Scientist: A lone tryptophan sits on a strand in this site, next to a helical face. The target is a phage-related protein from Candidatus Collierbacteria, possibly one domain of it: MGKYKVWLYRDRNGDSPVEDVIKKLNKVQGSKVSRQILHLSEFGISIHNKSLRKLTKTSLWELRILGRDNIRLFCTETKYGICIIHVFVKKSQKTRISEILISLSRLKTIS

The starting binder is a nanobody: QVQLVESGGGLVQPGGSLRLSCAASRSISGLFAVGWYRQAPGKERESVASHYLGGLIIYADSVKGRFTISRDNAKNTVYLQMNSLKPEDTAVYYCTTLSFFSPGPSWGQGTQVTVSS

The two are predicted to dock like this:
Amino acid sequence: MGKYKVWLYRDRNGDSPVEDVIKKLNKVQGSKVSRQILHLSEFGISIHNKSLRKLTKTSLWELRILGRDNIRLFCTETKYGICIIHVFVKKSQKTRISEILISLSRLKTIS
Amino acid sequence: QVQLVESGGGLVQPGGSLRLSCAASRSISGLFAVGWYRQAPGKERESVASHYLGGLIIYADSVKGRFTISRDNAKNTVYLQMNSLKPEDTAVYYCTTLSFFSPGPSWGQGTQVTVSS
Repeated sequence: MGKYKVWLYRDRNGDSPVEDVIKKLNKVQGSKVSRQILHLSEFGISIHNKSLRKLTKTSLWELRILGRDNIRLFCTETKYGICIIHVFVKKSQKTRISEILISLSRLKTIS
Repeated sequence: QVQLVESGGGLVQPGGSLRLSCAASRSISGLFAVGWYRQAPGKERESVASHYLGGLIIYADSVKGRFTISRDNAKNTVYLQMNSLKPEDTAVYYCTTLSFFSPGPSWGQGTQVTVSS
């Protein structure tokens, strides 16, 4: 049971593309993501979490789930709790930039 | 709101096995966690096994290697296979679910497991 509410982004149809990504991850990847979500629910967004980095000039935080696959998770604080806006596998810096843009677009729909 | 009904408890001798089932009234596929807790008389409720979205499974140390949690999303059912049962496992076992939006877990009514010779 976590101290902080954590929720997954949902589109206007009520579907969560974040949930869909998590379900498609392999067992090792999925377990790592779940541990980080659990950690967020226990401790919130904390400066002491060295896996977290704030994206400059945004309200987005990037959580690095390290390993060969370089899984990244974008989240933000909202009045309803911490929203997991996006989860993806970073394959290149170009890929990361496009995923930031997706996250910013989603952020506009929940603020 | 998820309604949970546990079944499969009973009386068993030490070393025996039981399989608990938890039927959910709604889909469990999108829940953050499903799991099993137990409470022995005079003791606090304790976590036994948890299964998180993304595949993370956590067991209490006292049951590792003996108990296995699983879920069947198509049947909206969570299972706990309990092997090599010991008298210390005697308790009421509760199924639980945790959604992302709920303020706390949903609980079933519980099923009694008694391990006695």

Colleague: Every structure and effect here is a prediction, and none rests on binding measurements. Numbering runs sequentially along each chain, not by an antibody scheme.

Scientist: Take L56F with F101Y. In CDR2, L56 rests against the target's S31, S34 and R35; in CDR3, F101 meets its W7 and R10.

Colleague: The calculation disfavors this mutant. It has no reliable placement, so the cause is unclear.

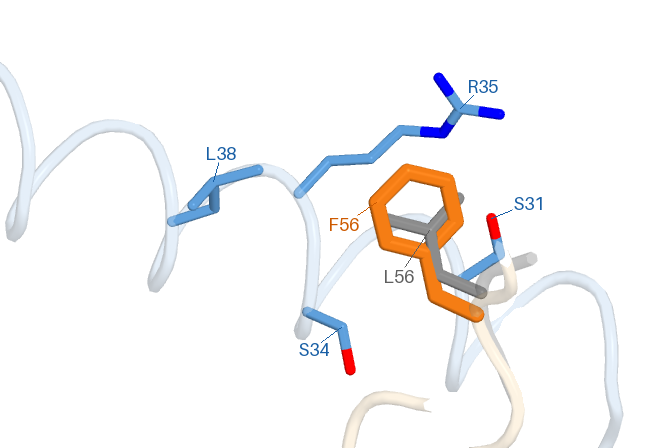
L56F near target S31, S34, R35 and L38, with the old side chain gray, the new orange and target residues blue. Here and below, any dashes link polar atoms that lie close in one sampled model; some don't hold up in repeat predictions, and the text doesn't count them.

Scientist: What about S29P, L56H, F100L and F101D? S29 in CDR1 grazes target E19 and K23, F100 lies against target W7 and L8, and the others sit as before.

Colleague: Also disfavored, with no dependable pose. Losing two aromatic rings beside the target's strand may contribute.

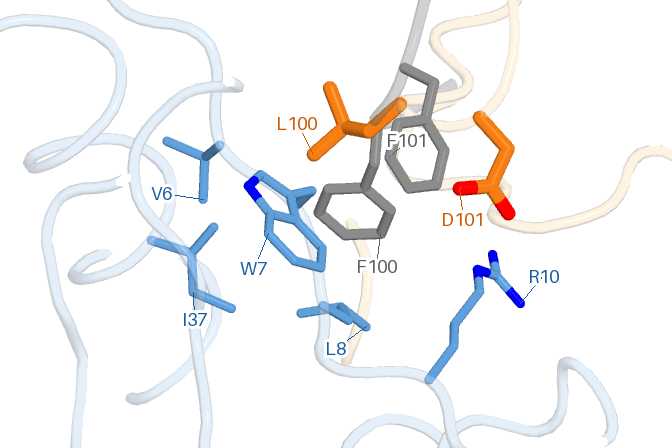
F100L and F101D, overlaid on the earlier pose, near target W7, L8 and R10.

Scientist: And L53Q, L98D, F100W and P105L? L53 touches target I22 and K23, its backbone bonding to S34. L98 has no steady partner, F100 meets target W7 and L8, and P105 meets target M1.

Colleague: The calculation favors them, and this becomes the working design. D98 forms a salt bridge with target K5, W100 reaches target L8, I22 and I37, and L105 stays on M1. Q53 keeps only the backbone bond. Charge pairing and a larger ring spanning strand and helix plausibly help, though neither is isolated.

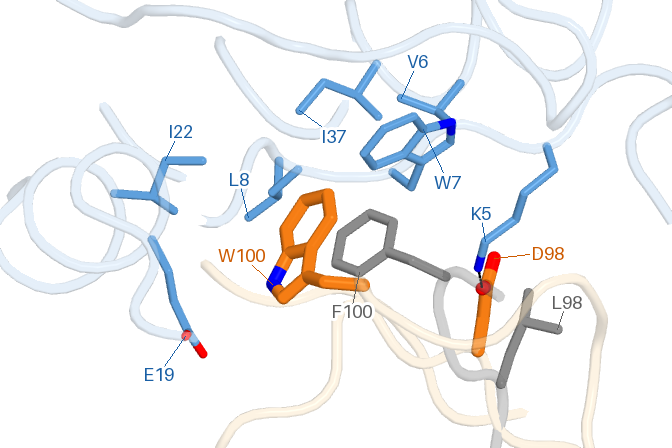
F100W and L98D near target K5, L8, I22 and I37.

Scientist: Then Q53F and G104R? Q53 offers that backbone bond to target S34, and G104 has no lasting contact.

Colleague: This pair is favored and carried forward. F53 keeps the bond and nestles against target I22, V33, S34 and I37, while R104 finds no partner. Covering that largely hydrophobic patch is the likelier explanation.

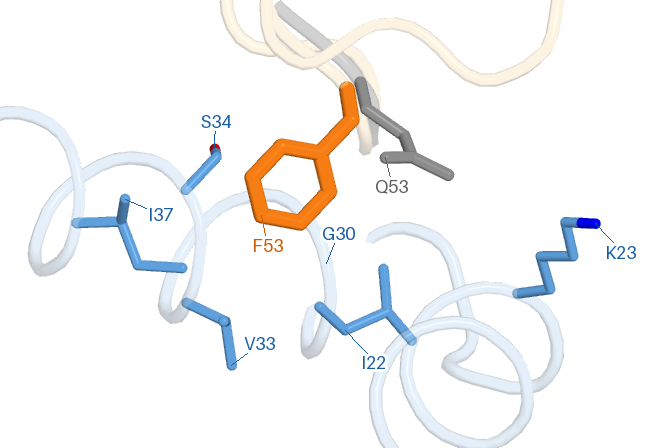
Q53F near target I22, V33, S34 and I37.

Scientist: How do A33S and Y52V fare? A33 touches target M1, and Y52 leans on target L38.

Colleague: They are strongly disfavored, and the pose is uncertain. Valine may be too short to replace the ring, and serine is more polar against methionine.

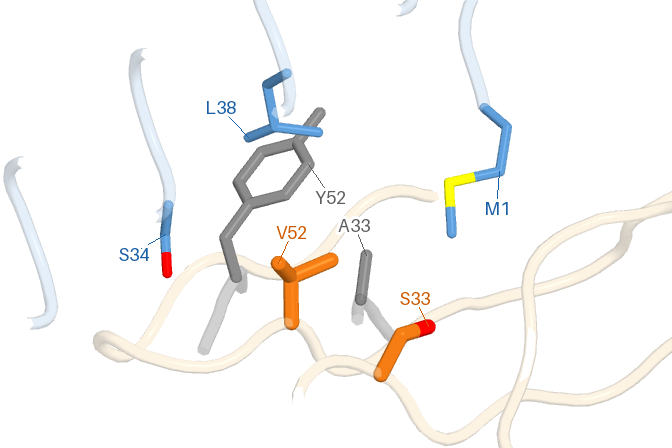
Y52V and A33S near target M1, S34 and L38.

Scientist: Consider G30S and V34T in CDR1. G30 just brushes target E19, and V34 target M1.

Colleague: The calculation favors the mutant, so both stay. S30 lightly meets target E19 and K23, T34 still skims M1, and W100 gains target V6. Such small shifts don't clearly explain the gain.

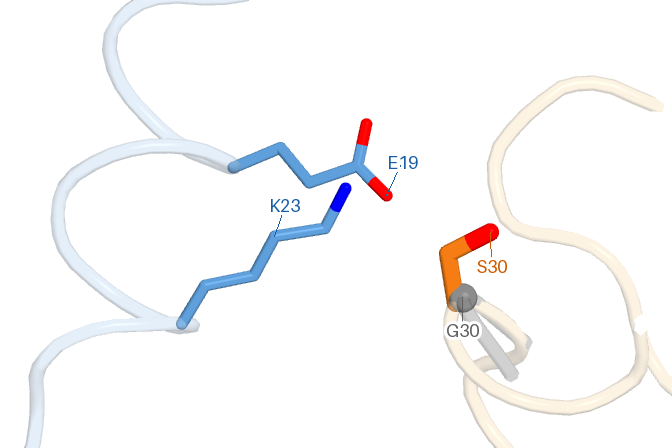
G30S near target E19 and K23.

Scientist: What of S30R, F32W, F53Y and L105K? S30 skims target E19 and K23, F32 touches target I37, F53 covers its helical patch, and L105 meets target M1.

Colleague: That set is disfavored. W32 touches more of the helix and K105 keeps M1, but R30 brings positive charge near target K23, and Y53 retains only target I22 and the backbone bond. G54 also loses its backbone bond to target S31. Repulsion and poorer helix coverage at 53 could both matter.

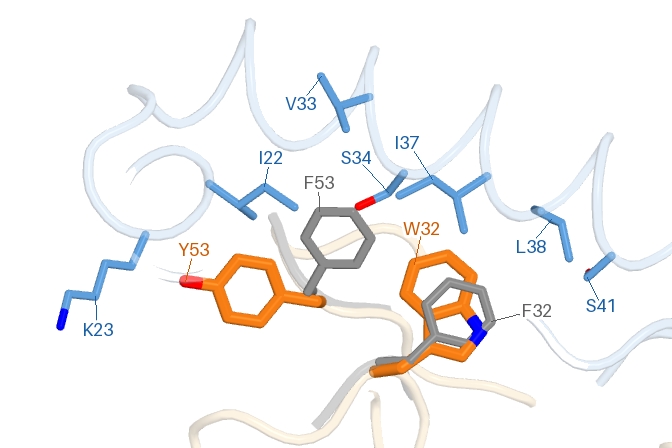
F53Y and F32W near target I22, V33, S34, I37 and L38.

Scientist: Suppose we take F101E and L105F. F101 now lies along target L8, R10 and S16, with L105 on target M1.

Colleague: The calculation heavily disfavors them. F105 keeps M1, but E101 holds nothing steadily, despite the nearby arginine, and F53 slips off much of its patch. Position 101 seems to need a ring's surface more than a complementary charge.

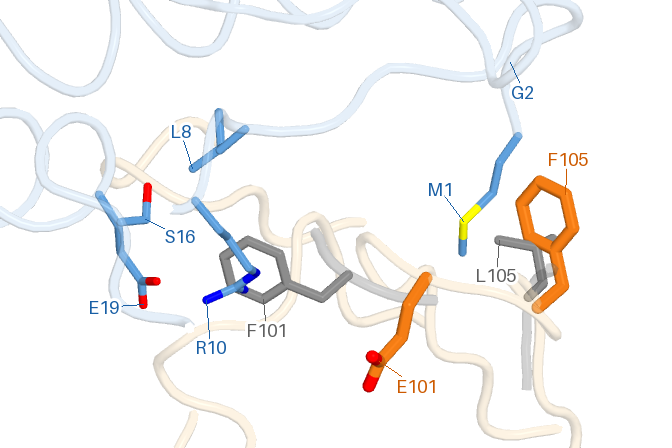
F101E and L105F near target M1, L8, R10 and S16.

Scientist: And F32W, S99K, W100R and F101W? F32 meets target I37, and S99 makes a backbone bond with target K5. W100 covers target V6, L8 and I37, and F101 covers L8, R10 and S16.

Colleague: Strongly disfavored, without a trustworthy pose. Arginine probably suits that hydrophobic patch poorly, but any of the substitutions could be responsible.

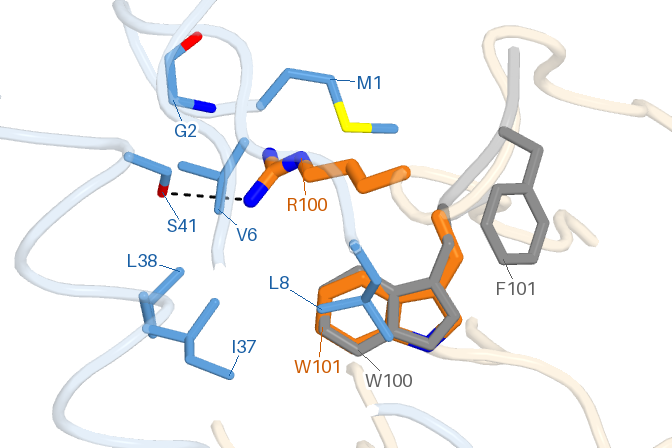
W100R and F101W near target V6, L8 and I37.

Scientist: How about Y52A and L56N? Y52 contacts target L38, and L56 contacts target S34 and R35.

Colleague: This mutant is disfavored by a wide margin. A52 still touches L38, and N56 hydrogen-bonds to target S34 and the S31 backbone, but G54 loses its own bond to S31. New polar bonds apparently don't repay that loss and the reduced nonpolar bulk.

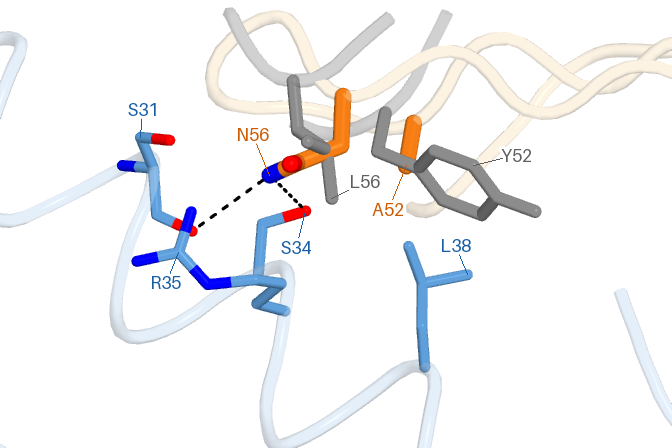
L56N and Y52A near target S31, S34, R35 and L38.

Scientist: Take F101Y and L105V. F101 rests on target L8, R10 and S16, and L105 on target M1.

Colleague: The calculation favors this pair, which joins the working design. Y101 keeps target L8 and R10 and hydrogen-bonds to E19, probably through its hydroxyl. V105 keeps M1, which binder W107 now touches too. F101Y was disfavored alongside L56F in the starting design, so its company or background evidently matters.

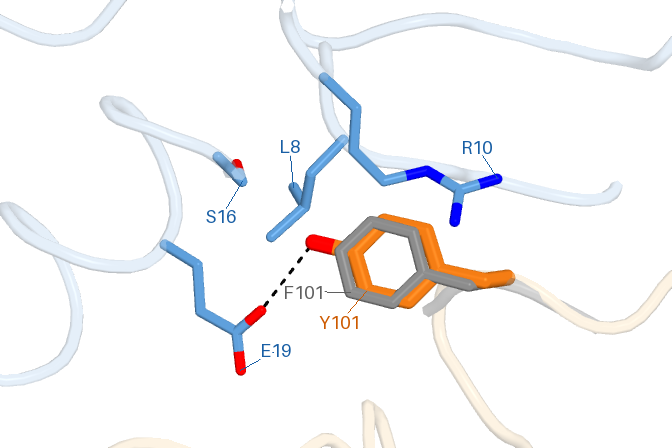
F101Y near target L8, R10, S16 and E19.

Scientist: What happens with L56N, D98W, Y101K and S102R? L56 meets target S34 and R35, D98 pairs with target K5, Y101 bonds to target E19, and S102 has a backbone bond with K5.

Colleague: They are sharply disfavored, and no placement is convincing. Removing the salt bridge while adding positive charges near target K5 and R10 may be the trouble.

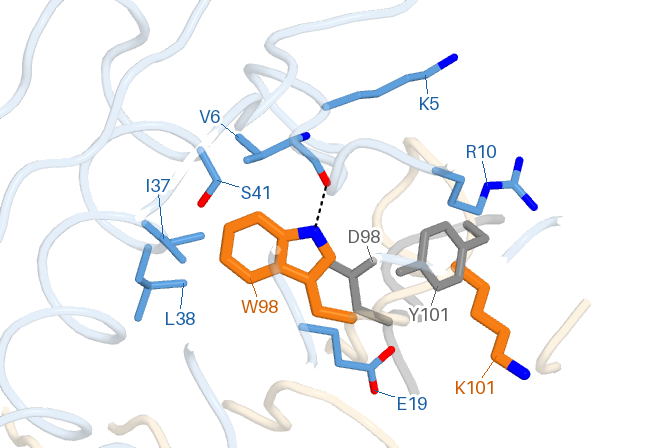
Y101K and D98W near target K5, R10 and E19.

Scientist: And reverting with S30G and W100F? S30 now hydrogen-bonds to target E19, while W100 covers target V6, L8 and I37.

Colleague: The reversal is disfavored. G30 cannot keep the bond, F100 meets target W7 and L8 instead, and F53 shifts off target V33, S34 and I37. The smaller ring seems unable to span strand and helix.

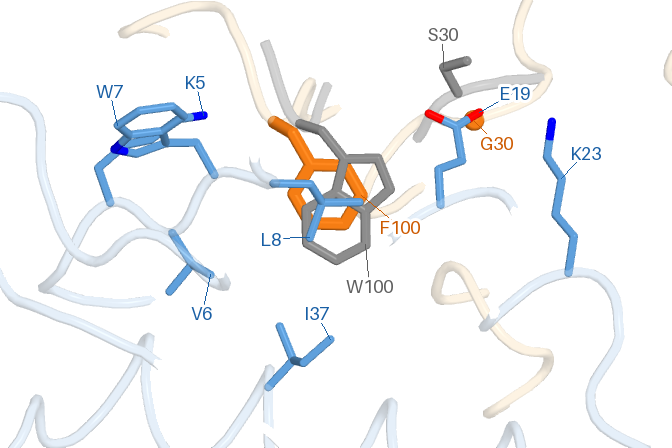
W100F and S30G near target W7, L8, E19 and I37.

Scientist: Consider Y101N and S102T. Y101 contacts target L8, R10 and E19, and S102 has its backbone bond with target K5.

Colleague: The calculation strongly disfavors them. T102 preserves that bond, whereas N101 only hydrogen-bonds to the target's L8 backbone. That points toward the missing ring and E19 bond.

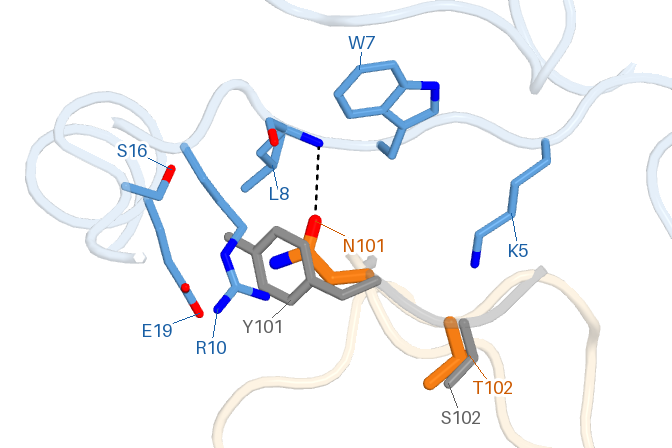
Y101N and S102T near target K5, L8, R10 and E19.

Scientist: What about Y101F and S102F, replacing the same residues and contacts?

Colleague: Markedly disfavored as well. F101 keeps the packing but cannot hydrogen-bond to target E19, and S30 loses its bond there too. F102 gives up the K5 bond and merely grazes target Y80. Those lost bonds probably share the blame.

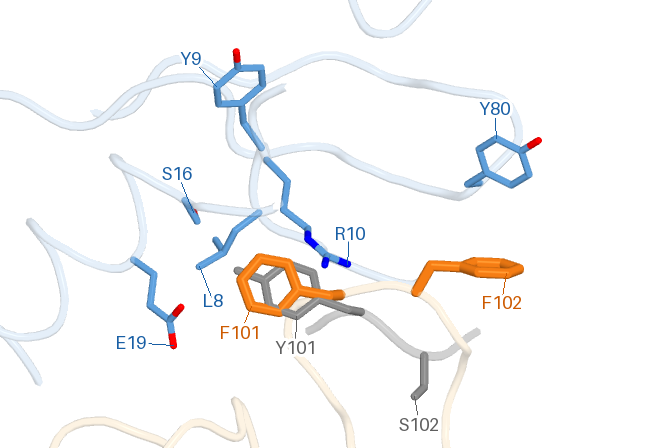
Y101F and S102F near target L8, R10, E19 and Y80.

Scientist: How do S30D and D98E fare? S30 bonds to target E19, and D98 pairs with target K5.

Colleague: The calculation disfavors this mutant. D30 gains a salt bridge with target K23 but sits close to the like-charged E19. E98 touches target M1 and loses the K5 bridge, suggesting that length matters as well as charge.

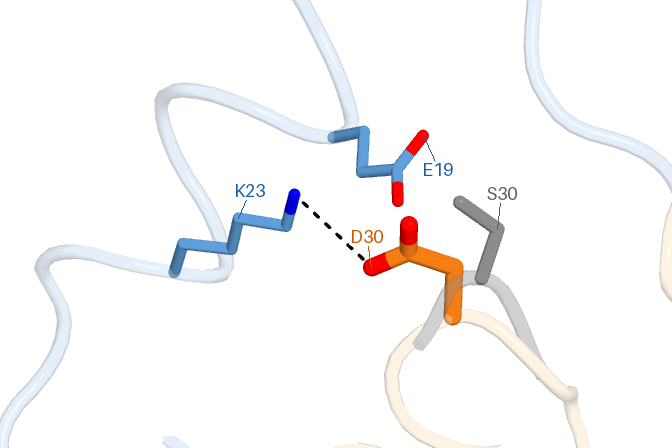
S30D near target E19 and K23.

Scientist: And W100L with S102W? W100 covers target V6, L8 and I37, and S102 bonds to target K5.

Colleague: They are heavily disfavored, leaving the pose unresolved. Leucine may underfill the patch, and tryptophan may crowd the loop.

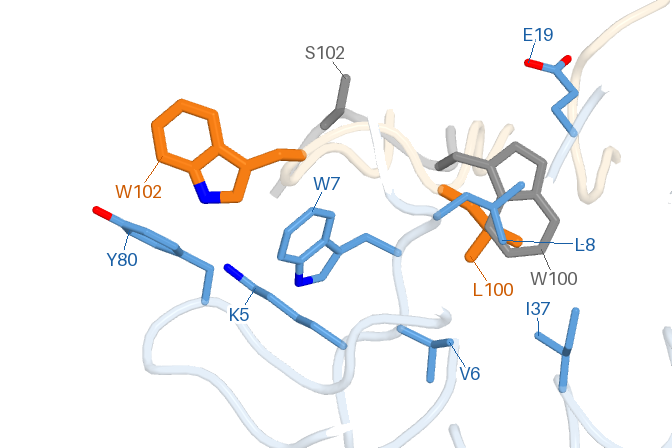
W100L and S102W near target K5, V6, L8 and I37.

Scientist: Which design comes out best overall?

Colleague: The working design, carrying G30S, V34T, L53F, L98D, F100W, F101Y, G104R and P105V. The calculation favors it greatly over the start, with a confidently predicted interface: QVQLVESGGGLVQPGGSLRLSCAASRSISSLFATGWYRQAPGKERESVASHYFGGLIIYADSVKGRFTISRDNAKNTVYLQMNSLKPEDTAVYYCTTDSWYSPRVSWGQGTQVTVSS

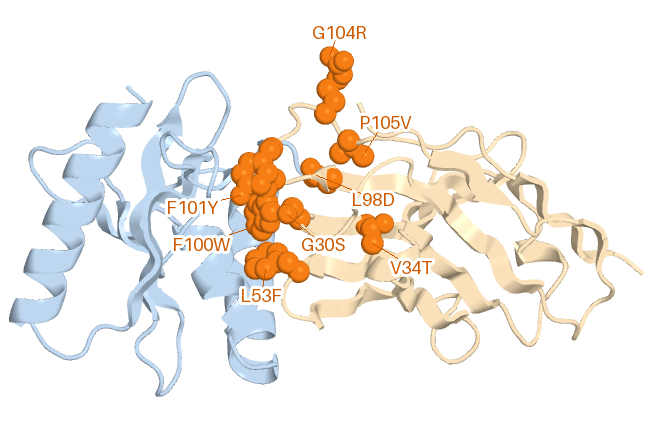
The final complex, target pale blue and binder pale orange, with changed side chains as orange spheres.

Scientist: So what does this target want?

Colleague: The predictions favor an aromatic core with well-placed polar partners. Binder W100 spans target V6, L8 and I37, F53 covers target I22, V33 and I37, and Y101 lies along target L8 and R10 while bonding to E19. Binder F32, Y52 and L56 supply nonpolar bulk along the helix, while Y37, V105 and W107 surround target M1.

They also favor aspartate at 98 for target K5, a small neutral hydrogen-bonding residue at 30 between target E19 and K23, and retained backbone bonds from binder 53, 54, 99 and 102. Substitutions came in groups, so individual preferences are inferred, but the predictions argue against either charge at 30, smaller residues at 52 or 100, nonaromatic residues at 101, and bulk at 102.